# Nanobody mutations against the putative regulatory protein ATW55_06850

Our target was the putative regulatory protein ATW55_06850 from Bacillota.

Target sequence, possibly a single domain: MNDRLIDLGYGSYVASSRILAIVNPESAPIKRLIQDAREQMKLIDATFGKKTRAVIMADSGHVILAAIEPEAVTARATQDPDKDVHKAQEAGN

Starting nanobody, numbered sequentially along the chain: QVQLQESGGGLVQAGGSLRLSCAASGSTAGIEQMDWDRQAPGKQRELVATIYGEVFRSYADSVKGRFTISRDNAKNTVYLQMNSLKPEDTAVYYCNAIEYGGGGRAYEYWGQGTQVTVSS

Backbone model:
């Protein structure tokens, strides 16, 4: 299975094979993790000014903020949205 | 400390393709983010695509589905594959690298730009 990009909205994408966890931003431990990532310059803000709905932790150490729900990211990670036309030609192929 | 050199621009007919390259040299170890920007005559510079290592990519709405950003870490080179080109894609395309240092500092480096002209 080729690695695929998951659409986070607003033209942003994350590589599905590089995701360690997808969590809700509301708990104190996750808010602390976000602040630590910001201080280490590992925070990627993909919300485009919208409210953060999901926090994505990548195996590179980056923490990605997204404006779609964690359940939506998970659903997109398990779908094959482009299996006919671009599966072999995606840049990440 | 970081030098960027764009290449791959040129004249192409509408519907055609080009691949831009941005080769980074010098002290590149701290470079985690690289962007492609473009500027058409008389217009503001526009962010076209962003890449963070191998984990994250982002595109402007005007190019989504047509342009692809990628990186070859062995060559310290970032590419912009531009397909289905339109006359409105005509611009000087600039490579930008962002070095994140300790203490929350970020430093930007820019290439000289490469001209892309799309004829109808």
């Amino acid at each position: 299975m080729n690695d695929r990009l998951i659409d986070l909205g607003y033209g942003s994408y994350v590589a599905s094979s590089r995701i360690l966890a997808i969590v809700n931003p509301e708990s104190a431990p996750i808010k602390r993790l976000i602040q630590d990532a910001r201080e280490q310059m590992k925070l990627i803000d993909a919300t485009f000014g919208k409210k953060t709905r999901a926090v994505i932790m990548a195996d590179s150490g980056h923490v990605i903020l997204a404006a779609i729900e964690p359940e939506a990211v998970t659903a997109r990670a398990t779908q094959d949205p482009d299996k006919d036309v671009h599966k072999a030609q995606e840049a990440g192929n | 400390q970081v030098q960027l050199q764009e290449s791959g621009g040129g004249l192409v007919q509408a519907g055609g393709s080009l691949r831009l390259s941005c080769a980074a040299s010098g002290s590149t170890a701290g470079i985690e983010q690289m962007d492609w920007d473009r500027q058409a005559p008389g217009k503001q510079r526009e962010l076209v695509a962003t890449i963070y290592g191998e984990v994250f990519r982002s595109y402007a709405d005007s190019v989504k589905g047509r342009f692809t950003i990628s990186r070859d870490n062995a060559k310290n080179t970032v590419y912009l594959q531009m397909n289905s080109l339109k006359p409105e894609d005509t611009a000087v395309y600039y490579c930008n690298a962002i070095e994140y240092g300790g203490g929350g500092r970020a430093y930007e480096y820019w290439g000289q730009g490469t001209q892309v002209t799309v004829s109808s």

All the structures and binding outcomes here are computational predictions, and none was measured in an experiment.

## R57E

We began in the nanobody's CDR2 with R57E, which was expected to reduce affinity. The mutation reversed a charge, replacing a long, positive side chain with a shorter, negative one. Neither the starting design nor the mutant could be placed reliably on the target, so we had no contacts to explain the result. The starting design remained the parent, the best design so far and the one on which the next mutant was built.

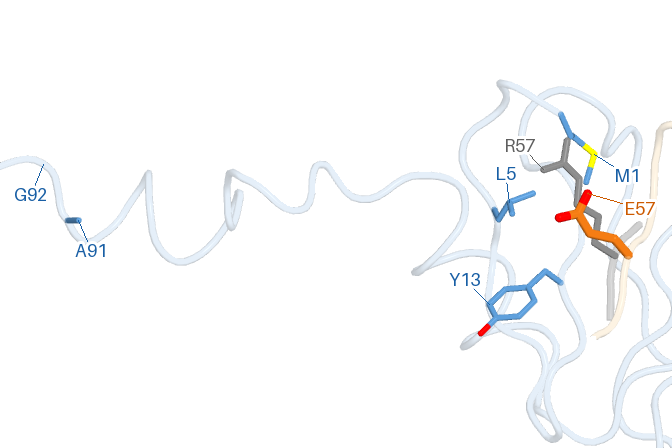
R57E near target residues M1, L5, Y13, A91 and G92, with the old side chain in gray, the new one in orange and the target's residues in blue. In every panel, a dashed line is a polar contact in that particular model; a bond that most other predictions lack is treated as absent in the text.

## G104L

Over in CDR3, G104L brought a predicted loss of affinity. Leucine added hydrophobic bulk to a run of glycines and would have narrowed the shapes open to that loop. Whether that was the cause we could not tell, since the binding geometry was uncertain both before and after. Glycine stayed.

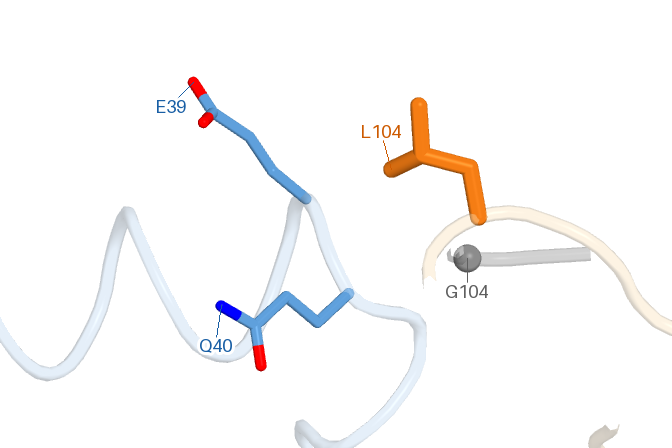
G104L near target residues E39 and Q40, with the old binder laid onto the new pose.

## R105V

Next door, R105V was expected to reduce affinity as well. It exchanged a flexible, charged CDR3 side chain for a small, branched, hydrophobic one. Once again neither design settled into a dependable position, and the result went unexplained. The parent was unchanged.

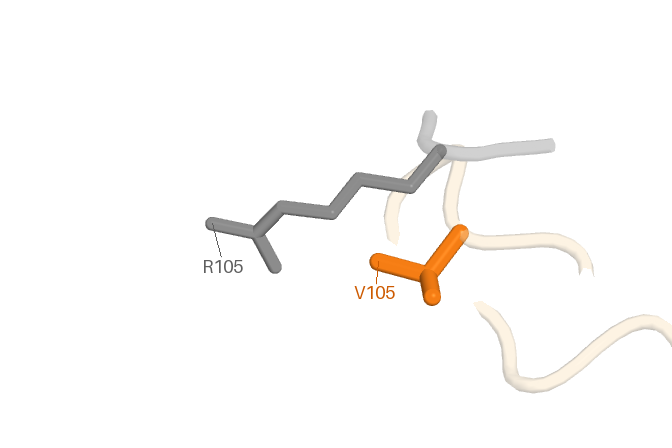
R105V, with no target residue close enough to be drawn.

## G53F

Back in CDR2, G53F gave a predicted gain in affinity. With glycine here, the nanobody had lacked a well-defined place on the target. With phenylalanine it had one, and the new ring lay against the target's S60, in a loop, and H62, in a strand.

Why might that have helped? Glycine has no side chain to offer, whereas a broad aromatic face can cover a small residue and nestle against a histidine ring. That added surface plausibly anchored the loop. This mutant became the parent.

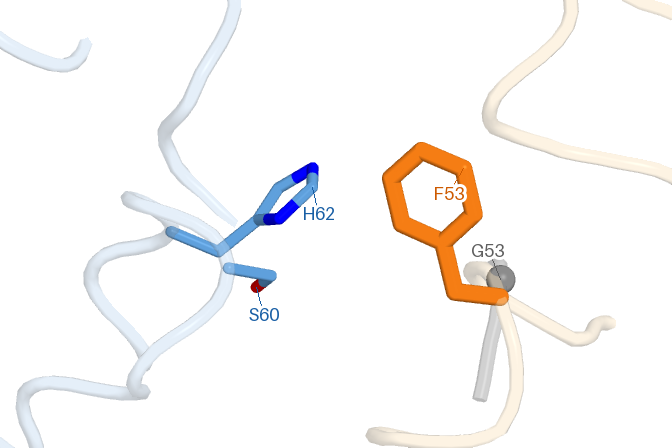
G53F with target residues S60 and H62.

## F56L

For F56L, also in CDR2, the predicted loss was large. The parent's phenylalanine sat against the target's S12, I44, A46 and I64, a mostly hydrophobic patch built largely from strands. With leucine, the model could no longer position the nanobody with confidence. Leucine is hydrophobic too, so this patch seemed to need something more particular, probably the size and flat shape of the ring. We kept F56.

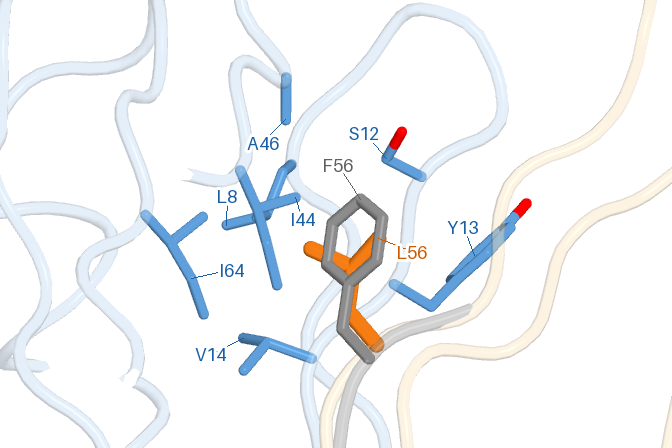
F56L with target residues L8, S12, Y13, V14, I44, A46 and I64.

## A106H

A106H, in CDR3, left the predicted affinity essentially unchanged. Alanine had only grazed M41 in a target loop, and the larger histidine made fuller contact with it. Notice that touching more of the target was not enough. Perhaps the cost of accommodating a polar ring offset the extra packing. The mutation was not carried forward.

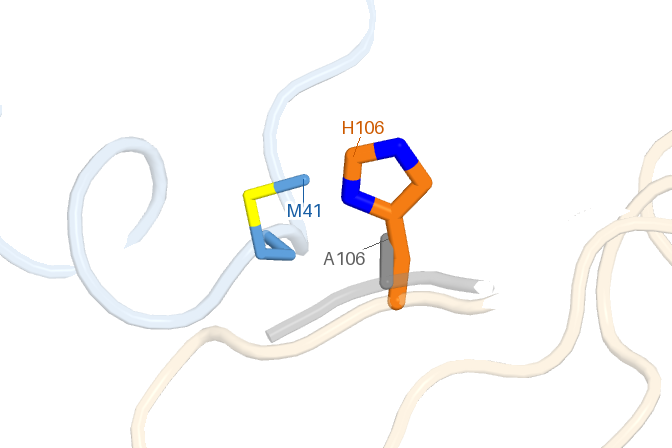
A106H with target residue M41.

## S58T

S58T was expected to reduce affinity sharply. In the parent, this CDR2 serine rested against the target's S12 and formed a hydrogen bond with it. Threonine retained the hydroxyl and added just a methyl group, yet the binding geometry became uncertain. A reasonable inference was that the site had little room for a branch, or that the branch turned the hydroxyl away from its partner. Serine stayed.

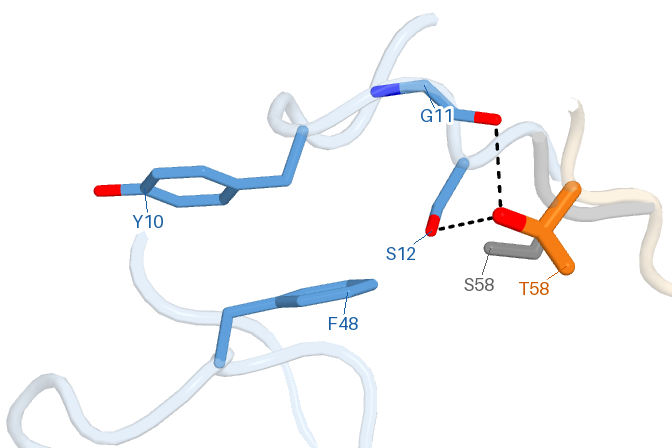
S58T with target residues Y10, G11, S12 and F48.

## E54K

A large predicted loss followed E54K, a charge reversal in CDR2. The glutamate had made only glancing contact with the target's A15 and R18, and the lysine mutant had no reliable placement. Such light contacts hardly accounted for an effect of this size. Charge may have done so, because R18, on a target helix, is positive and could attract glutamate while repelling lysine, even without a salt bridge. The parent kept E54.

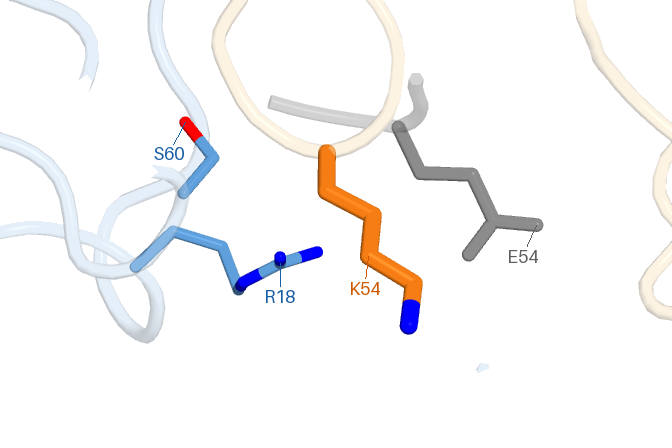
E54K with target residues R18 and S60, the mutant laid onto the earlier design's pose.

## Y59H

At the far end of CDR2, Y59H was expected to enhance affinity. The tyrosine had leaned on the target's Y13 while its backbone hydrogen-bonded to the backbone of the target's G11. Histidine preserved both interactions and added a second hydrogen bond to the G11 backbone. Nearby, the nanobody's F56 gained contact with the target's L8, and its R57 came to lie against the target's Y13.

Histidine seemed well suited here because it keeps a flat ring for packing while carrying hydrogen-bonding nitrogens closer to the main chain than tyrosine's hydroxyl. The neighboring contacts suggested that the whole segment had seated more snugly. The new parent was G53F+Y59H.

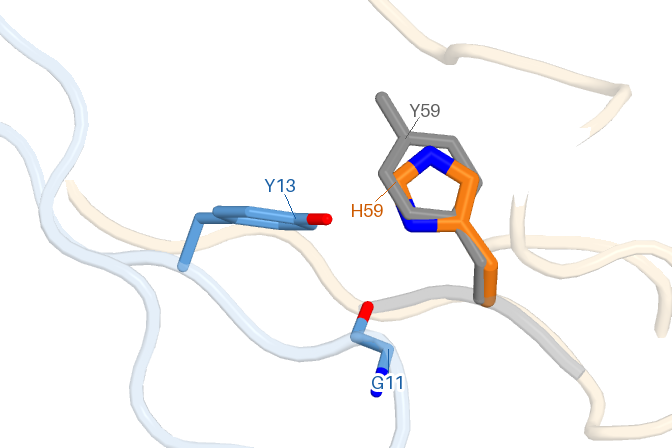
Y59H with target residues G11 and Y13.

## F56Y

We returned to position 56 with F56Y, and the model predicted a steep loss of affinity. The parent's ring was now surrounded by the target's L8, S12, I44, A46 and I64. Adding one hydroxyl left the complex without a dependable arrangement, possibly because that group was crowded or buried without a partner. Taken with the leucine result, this pointed to a site fitted closely to an unsubstituted, nonpolar ring. F56 was retained.

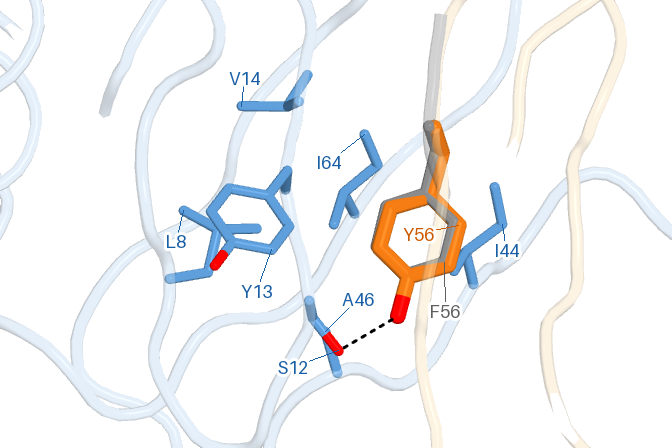
F56Y with target residues L8, S12, Y13, V14, I44, A46 and I64.

## E32D

In CDR1, E32D came with a predicted loss. Glutamate had done two jobs, forming a salt bridge with the target's K42 and a hydrogen bond with its H62. Aspartate held on to the salt bridge but lost the hydrogen bond. The charge was the same, so the likely difference was reach: one carbon shorter, the side chain apparently could not serve both partners. We stayed with glutamate.

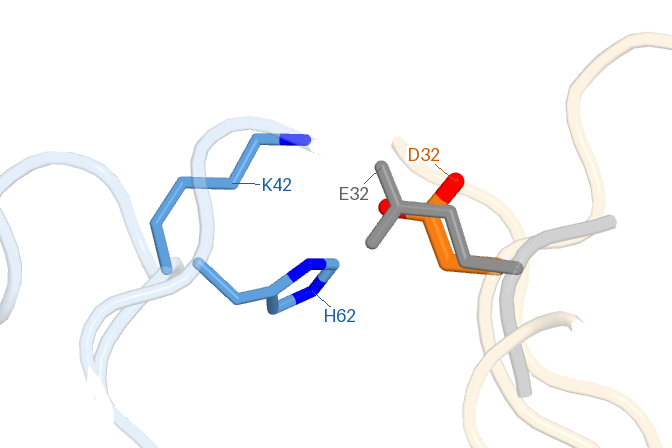
E32D with target residues K42 and H62.

## Y100F

Y100F, in CDR3, was expected to reduce affinity greatly. The tyrosine had rested on the target's M41, and without its hydroxyl the nanobody's position became uncertain. The contacts did not explain this, since the tyrosine showed no hydrogen bond to the target and phenylalanine offered the same ring. The hydroxyl might have supported the shape of CDR3, but that was only a guess. Y100 remained.

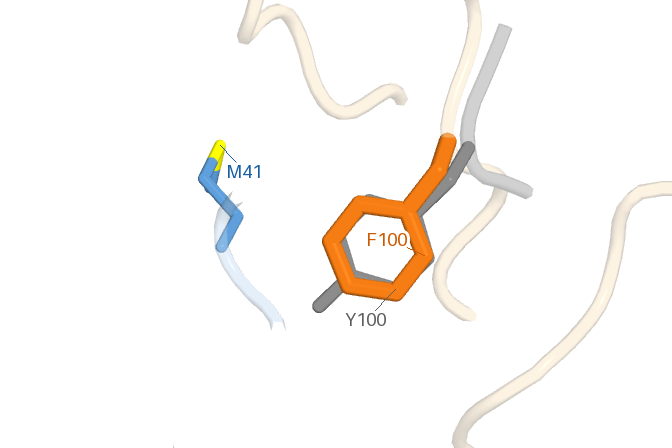
Y100F with target residue M41.

## F53S

With F53S, predicted affinity fell a long way. Where the CDR2 phenylalanine had covered the target's S60 and H62, serine made no lasting contact with the target. Although both of those target residues are polar, a small polar side chain was no substitute. This agreed with what we had seen for glycine and suggested that the position needed bulk. The ring stayed.

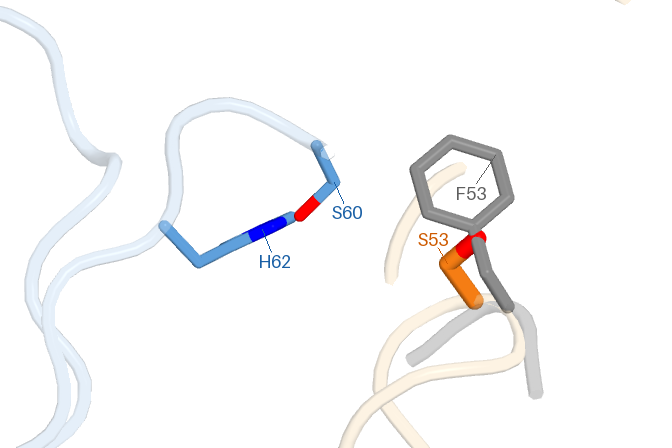
F53S with target residues S60 and H62.

## E32F

E32F produced a large predicted loss. Phenylalanine could supply neither the salt bridge to the target's K42 nor the hydrogen bond to its H62, and the model found no convincing placement for the mutant. Aspartate, which had kept one of those interactions, had cost less. The comparison suggested that negative charge mattered at this CDR1 position, with glutamate's length adding a further benefit. The parent kept E32.

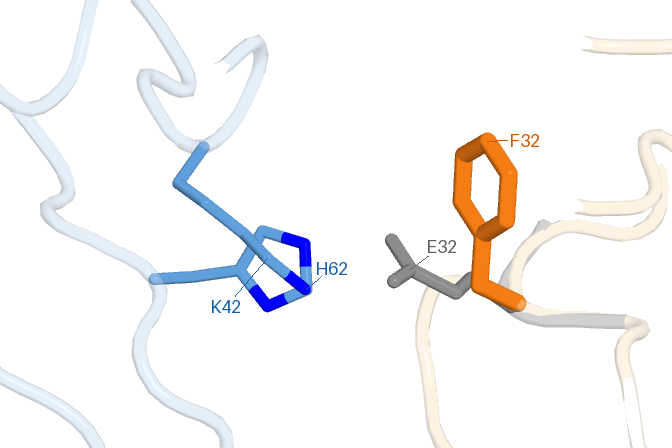
E32F with target residues K42 and H62, the mutant laid onto the earlier design's pose.

## F53I

F53I was expected to reduce affinity, though less severely than serine had. Isoleucine only brushed the target's R18, S60 and H62, where phenylalanine had pressed against the last two. The nanobody's neighboring Y52 also lost its contact with H62. Hydrophobic bulk therefore seemed to go part of the way, while a flat ring fitted better and perhaps helped hold Y52 in place. We kept F53.

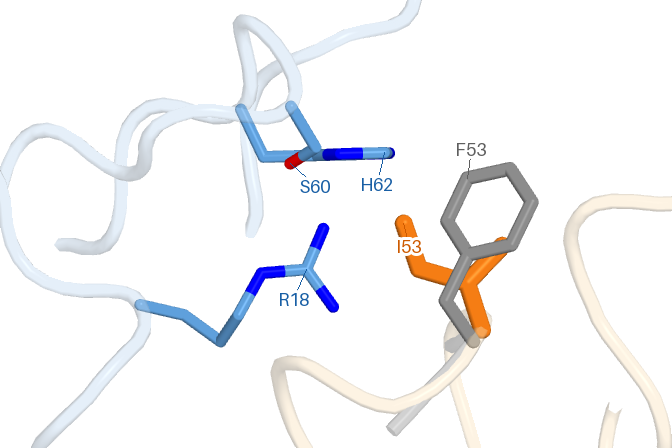
F53I with target residues R18, S60 and H62.

## Q33R

For Q33R, in CDR1, the model predicted a gain in affinity. Neither glutamine nor arginine touched the target consistently, so direct contacts offered no explanation. The longer, positive side chain may have influenced the nanobody's own loops or its overall charge, but we could not establish either. The mutation was carried forward.

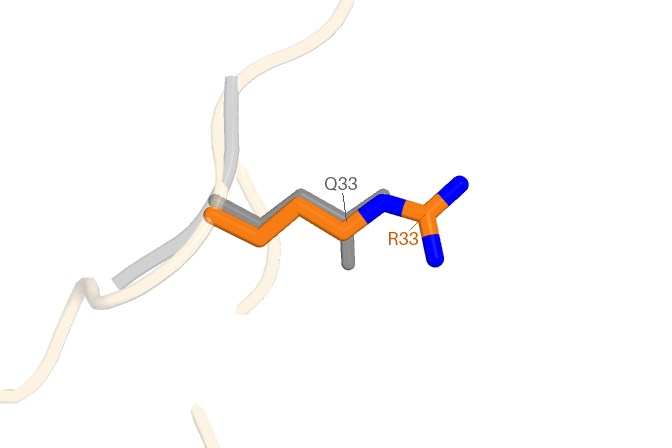
Q33R, with no target residue near enough to be drawn.

## The final design

The best design overall was Q33R+G53F+Y59H. It showed a large predicted gain in affinity over the start, with moderate confidence in the modelled interface.

Final nanobody sequence: QVQLQESGGGLVQAGGSLRLSCAASGSTAGIERMDWDRQAPGKQRELVATIYFEVFRSHADSVKGRFTISRDNAKNTVYLQMNSLKPEDTAVYYCNAIEYGGGGRAYEYWGQGTQVTVSS

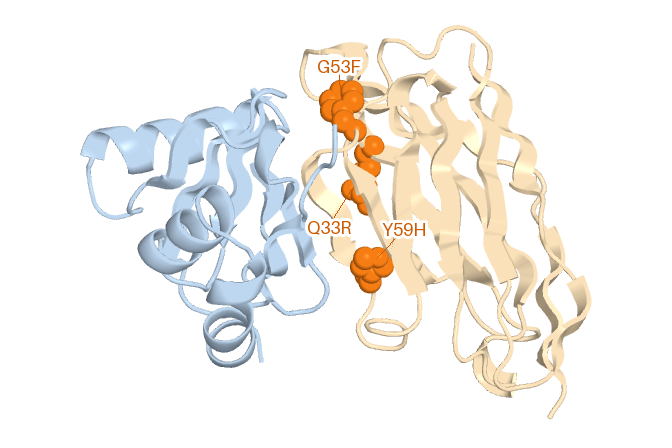
The whole final complex, with the target in pale blue, the nanobody in pale orange and the side chains that differ from the start as orange spheres.

## What the predictions favored

So what did this target want from a binder? In the model, CDR2 carried most of the interface. The nanobody's V55, R57 and H59 made backbone hydrogen bonds with the target's A15, Y13 and G11, much as one strand pairs with another. Its Y52 lay against the target's I44 and H62, and its framework residue K64 against G11.

Along CDR2, the predictions favored phenylalanine at 53 to cover the target's S60 and H62, and at 56 to fill the hydrophobic patch around L8, I44 and I64. They favored glutamate over lysine at 54, near the target's R18, and arginine over glutamate at 57. Position 58 suited a small, unbranched serine bonding to S12, and position 59 a histidine bonding to the G11 backbone. Outside CDR2, the preferences were glutamate at 32 to reach both K42 and H62, tyrosine at 100 against M41 and, for reasons unknown, arginine at 33.

The changes to avoid were charge reversals at 54 and 57, smaller nonaromatic side chains at 53 and 56, and shortening or neutralizing the acid at 32. Even conservative swaps called for care: an added methyl at 58, an added hydroxyl at 56 and a missing hydroxyl at 100 each brought a large predicted loss.